The target was the glycosyl transferase family 28 C-terminal domain-containing protein from Filimonas zeae.

Target sequence: MQQLIAQCEFVLSRSGYTTVMEMLALQKKALLIPTPGQTEQEYLAQRLTSQHWCYSCFQHDDLLSHLLLAEAFNYQLPQIQPHQLTGAIEAL

Starting minibinder: DDEDEDEDEDDEFLMRNLAKALRKILREAKKNGKPRSALFNKLYVAQNFSSKLAEEVKALLEAIRAA

Predicted structure:
């Protein structure tokens, strides 16, 4: 899994904590789509987008439009060592 | 039904919509012969989605990259 992610620039995924940790550690640009009703996924997606660490939308949104918006999004990936990411994400 | 079944339905819904969007992109790439957005050449879809459409999405991305 991480080997395939290393060859890509953009990752489309749910906004699960473990997946977000992996993507930020690998410095990948993410389009996050929280599972409806999963409050922690919805909160994390919103917080990461407001920090410009990831881009997000809802699964009922027009995915093509949001894929293009993610490409244009001003990602400001965190400059945090992987061992510090847990604390930084939990502080959000 | 429990949360596992609901999660599968949401993943299926998302993958269906993603496949629909990718089919549109593939049709436009084949019809127009124009460069695709660079995003689709570098896009990875996480494989933890519970959906029968996961293989179709993978094949569509490969076809878009080859067009």
């Amino acid at each position: 899994m991480q080997q395939l992610i290393a060859q890509c620039e953009f990752v489309l995924s749910r906004s699960g904590y473990t997946t977000v940790m992996e993507m930020l550690a690998l410095q990948k640009k993410a389009l996050l789509i929280p599972t409806p009703g999963q409050t922690e996924q919805e909160y994390l997606a919103q917080r990461l987008t407001s920090q410009h660490w990831c881009y997000s939308c809802f699964q009922h949104d027009d995915l093509l439009s949001h894929l293009l918006l993610a490409e244009a999004f001003n990602y400001q990936l965190p400059q945090i060592q992987p061992h510090q990411l847990t604390g930084a994400i939990e502080a959000l | 039904d429990d949360e596992d079944e609901d999660e599968d339905e949401d993943d299926e819904f998302l993958m269906r919509n993603l496949a629909k969007a990718l089919r549109k992109i593939l049709r436009e790439a084949k019809k127009n012969g124009k460069p695709r957005s660079a995003l689709f050449n570098k896009l990875y879809v996480a494989q933890n989605f519970s959906s029968k459409l996961a293989e179709e999405v993978k094949a569509l991305l490969e076809a878009i990259r080859a067009a």

All structures and outcomes here were computed, and none was measured in an experiment.

Trial 1 made the binder replacements D11K and L43H, and the predicted effect was strongly negative. D11, in the first helix, had formed a salt bridge with target R14, while L43, in the strand, had rested against target F10. The variant could not be placed reliably on the target. Charge repulsion from lysine or poor burial of polar histidine could each have been responsible.

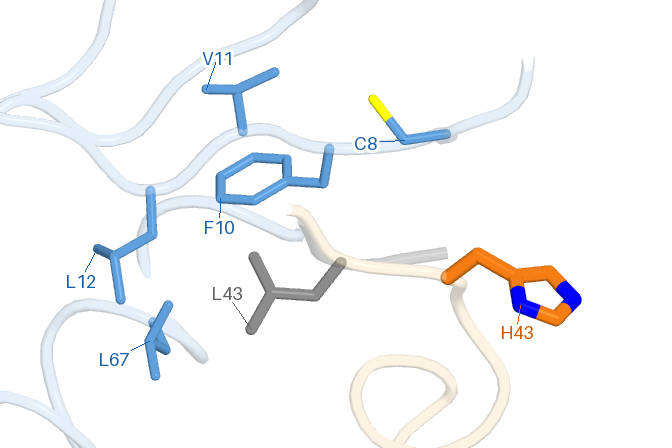
L43H near target F10, V11, L12 and L67, with the old side chain gray, the new one orange and target residues blue. These views use one predicted model apiece and draw its polar contacts as dashes; the text follows the consensus of the predictions, so the two can differ.

Trial 2 tested D10A and K24R, with a neutral predicted effect. Alanine kept the first helix's backbone hydrogen bond to target R14 but lost aspartate's contacts with target T35, P36 and Q59, suggesting that these were dispensable. Position 24 lost a faint contact with target L64.

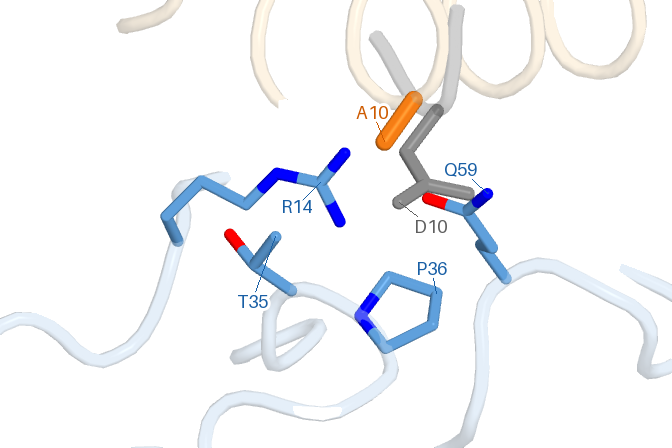
D10A with target R14, T35, P36 and Q59.

In trial 3, L18V and K24V were predicted to make little difference. Both helix valines met target leucines: V18 kept L12 and added L63, while V24 settled against L64. Binder L14 lost target Q59 and L63, however, so the gains may have been offset.

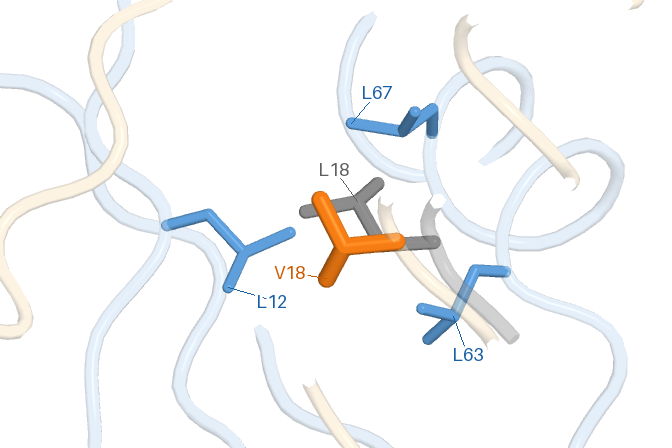
L18V with target L12, L63 and L67.

Trial 4 combined the loop replacements S37A and K42S, and the predicted effect was neutral. Alanine gave up serine's hydrogen bond to target E71. S42 retained the backbone hydrogen bonds to target E9 and F10, which evidently did not need a lysine side chain.

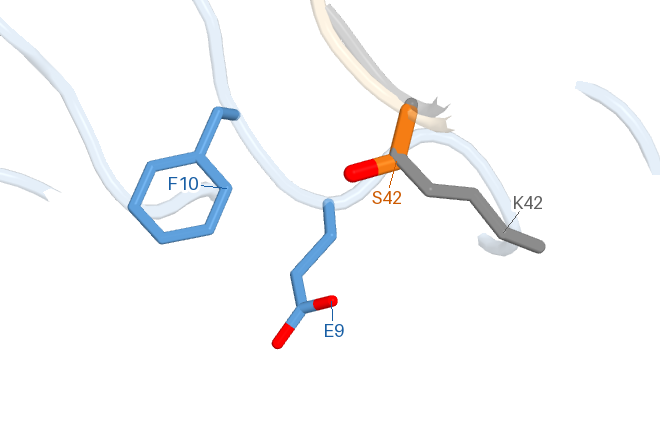
K42S with target E9 and F10.

For L18I and A46L in trial 5, the predicted effect was negligible. I18, like valine earlier, touched target L12 and L63. Just past the strand, L46 kept alanine's backbone pairing with target L12 and its contact with S13, so the added bulk found no new partner.

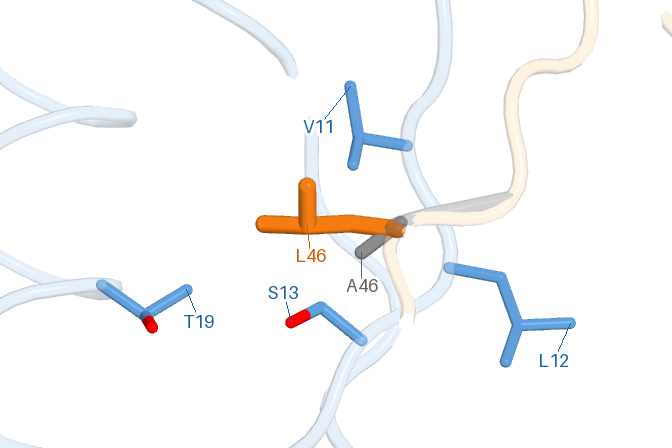
A46L with target V11, L12, S13 and T19.

Trial 6 introduced L39R and Y44L, again with a neutral predicted effect. R39 exchanged the loop's hydrophobic contacts with target F10 and L67 for a salt bridge to E71. In the strand, L44 touched target V11 in place of L4, I5 and C8. Its backbone pairing with target F10 and L12 survived, perhaps explaining why losing the ring was tolerated.

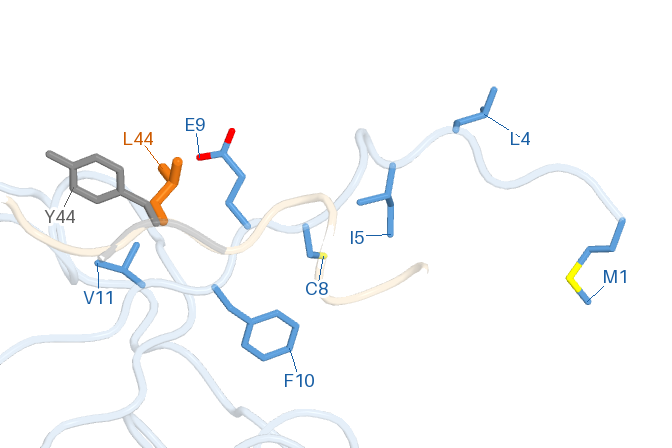
Y44L with target L4, I5, C8, F10 and V11.

The predicted effect of E3Q and V45G in trial 7 was negative. Q3, near the binder's N-terminus, only grazed target Q38. V45 had lain against target L12, which glycine hardly reached, and binder F40 lost target L67. Glycine removes a hydrophobic side chain and tends to destabilize strands, making it the likelier cause, though it was not tested alone.

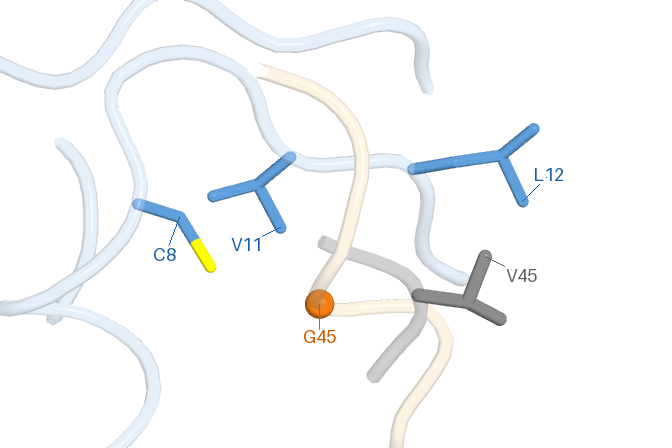
V45G with target C8, V11 and L12.

Trial 8 paired D10E with K42Q, and the predicted effect was neutral. The longer acid preserved the hydrogen bonds to target R14 and Q59. Q42 kept its backbone pairing with target F10, lost that with E9 and touched C8.

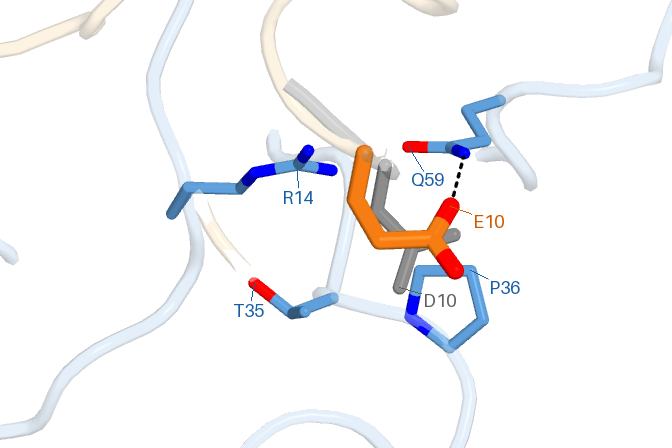
D10E with target R14, T35, P36 and Q59.

In trial 9, D11W and N48A had a negative predicted effect. Tryptophan lay against target R14 but could not reproduce aspartate's salt bridge. Loop position 48 lost only a marginal contact with target T19. Together with trial 1, this suggested that the acid at position 11 mattered, although both trials included another replacement.

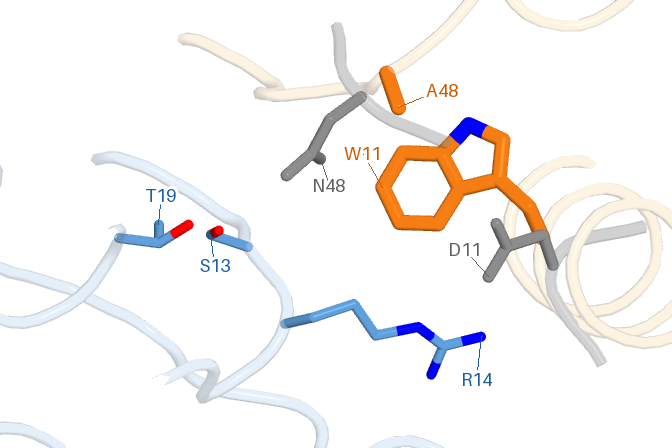
D11W and N48A with target S13, R14 and T19.

Trial 10 made F40S and Y44F, leaving the prediction about level. Serine removed a loop contact with target L67. F44 lost target L4 but kept I5, C8 and the strand pairing, so neither the ring at 40 nor the hydroxyl at 44 appeared essential.

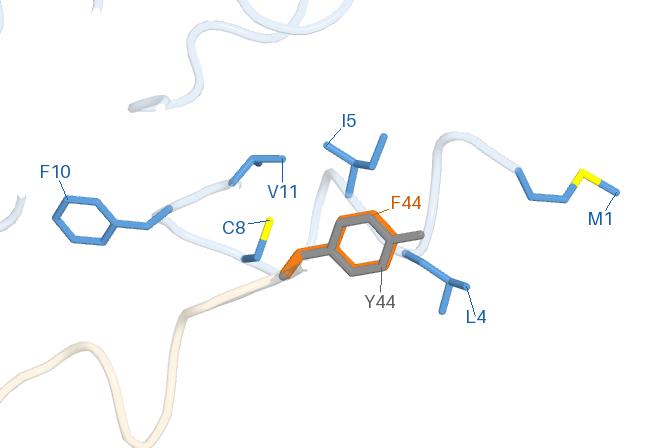
Y44F with target L4, I5, C8, F10 and V11.

With D10Q and A38E, trial 11 had no appreciable predicted effect. Uncharged Q10 still hydrogen-bonded to target R14 and Q59, indicating that this position did not need an acid. Loop residue E38, like alanine, only brushed target E71.

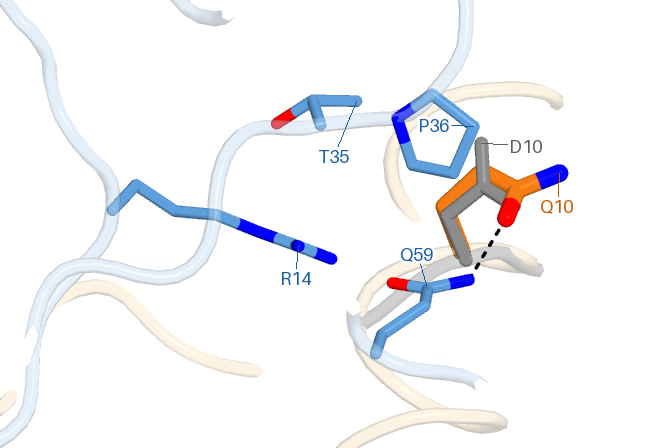
D10Q with target R14, T35, P36 and Q59.

Trial 12 tried D10R and L14E, and the predicted effect was negative. R10 lost the backbone hydrogen bond to target R14 that every other residue tried there had kept. Binder E14 gained a salt bridge with that arginine but lost target L63 and put a charge beside hydrophobic I33. Repulsion at position 10 or the cost of burying an acid at 14 may have outweighed the new bridge. The starting design remained the running best.

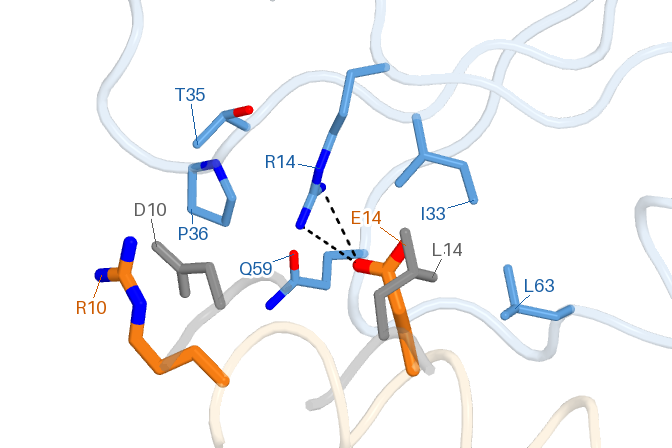
L14E and D10R with target R14, I33, T35, P36, Q59 and L63.

Trial 13 brought in N17R and N48G, for a positive predicted effect. N17, in the first helix, had scarcely reached target Q59 and L63. Arginine lay against target H60 and hydrogen-bonded to the backbone of Q59, H60 and D61. Its length and multiple donors plausibly suited this loop's carbonyls. G48 had no lasting target contact, though an effect on loop shape could not be excluded. Both replacements entered the running best.

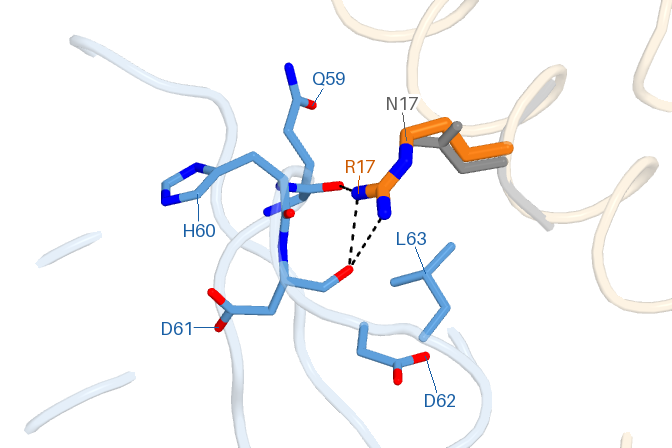
N17R with target Q59, H60, D61 and L63.

For L39I and K42S in trial 14, the predicted effect was positive. In the running best, L39 had touched target L67 and E71. Isoleucine also reached F10 and made a backbone hydrogen bond to E71, contacts seen in the starting design. S42 kept the backbone pairing but gave up a salt bridge that K42 had by then formed with target E9. K42S had been part of a neutral pair in trial 4, which pointed tentatively to isoleucine's branched shape as the benefit. Both were carried forward.

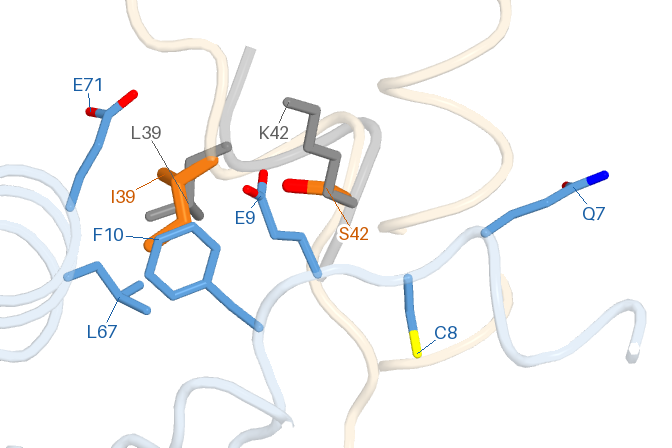
L39I and K42S with target E9, F10, L67 and E71.

Trial 15 applied R17I and L43I, and the predicted effect was strongly negative. I17 touched target L63, but its hydrocarbon side chain could not replace arginine's hydrogen bonds to the target loop. I43 kept target F10 but lost L67, and binder L14 lost target L63. Either replacement could have driven the decline, and neither was kept.

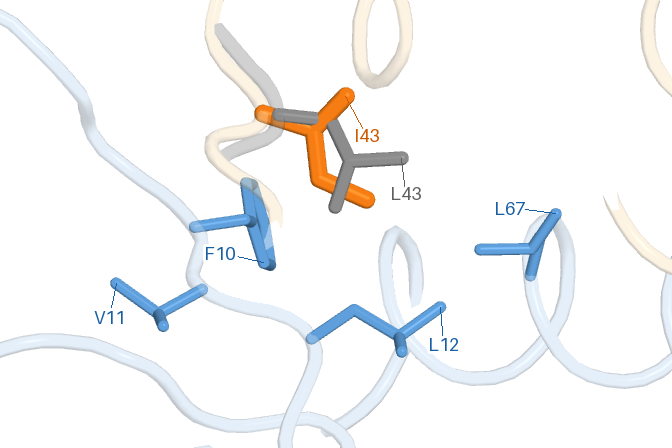
L43I with target F10, V11, L12 and L67.

In trial 16, F13Y and A38R gave a positive predicted effect. Y13, in the first helix, touched target Q59 as phenylalanine had. R38 kept alanine's backbone hydrogen bond to target E71 and added salt bridges to E9 and E71. These acids plausibly compensated for the like charge of nearby target K29, although tyrosine's share was not isolated. Both replacements were kept.

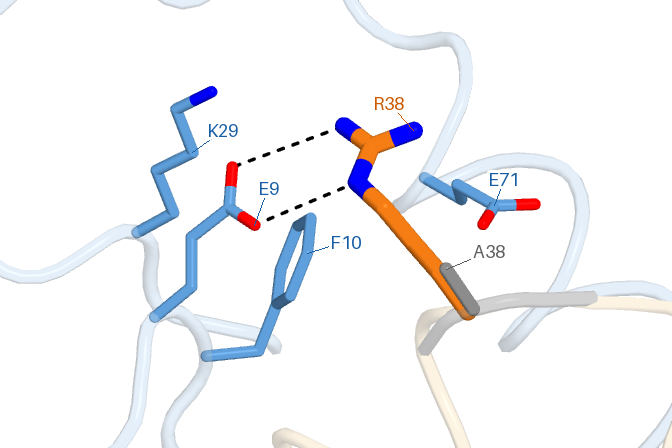
A38R with target E9, F10, K29 and E71.

The resulting design was the overall best, carrying F13Y, N17R, A38R, L39I, K42S and N48G. It was predicted to be far better than the start, with a confidently modelled interface.

Final sequence: DDEDEDEDEDDEYLMRRLAKALRKILREAKKNGKPRSRIFNSLYVAQGFSSKLAEEVKALLEAIRAA

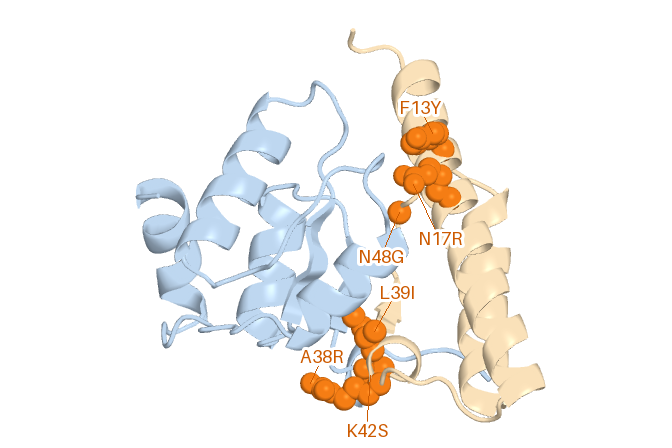
The whole final complex, with the target pale blue, the binder pale orange and side chains that differ from the start as orange spheres.

Overall, the predictions favored a binder whose residues 42, 44 and 46 paired through their backbones with target E9, F10 and L12, with some freedom in their side chains. They favored hydrophobic support around that pairing: isoleucine at 39 and leucine at 43 against target F10 and L67, and valine kept at 45. Binder F49 lay across target L12, S13 and R14, and A21 and I25 met target L64, but these were never varied. In the first helix, the preferred set was an aromatic at 13 beside target Q59, leucine at 14 against I33 and L63, and aspartate at 11 facing R14. Arginine was favored at 17, for the target's Q59–D61 backbone, and at 38, for target E9 and E71.

With the caveat that every replacement came in a pair, the predictions argued against removing the acid at 11, placing arginine at 10 or glutamate at 14, using isoleucine at 17, exchanging leucine at 43 for histidine or isoleucine, and putting glycine at 45.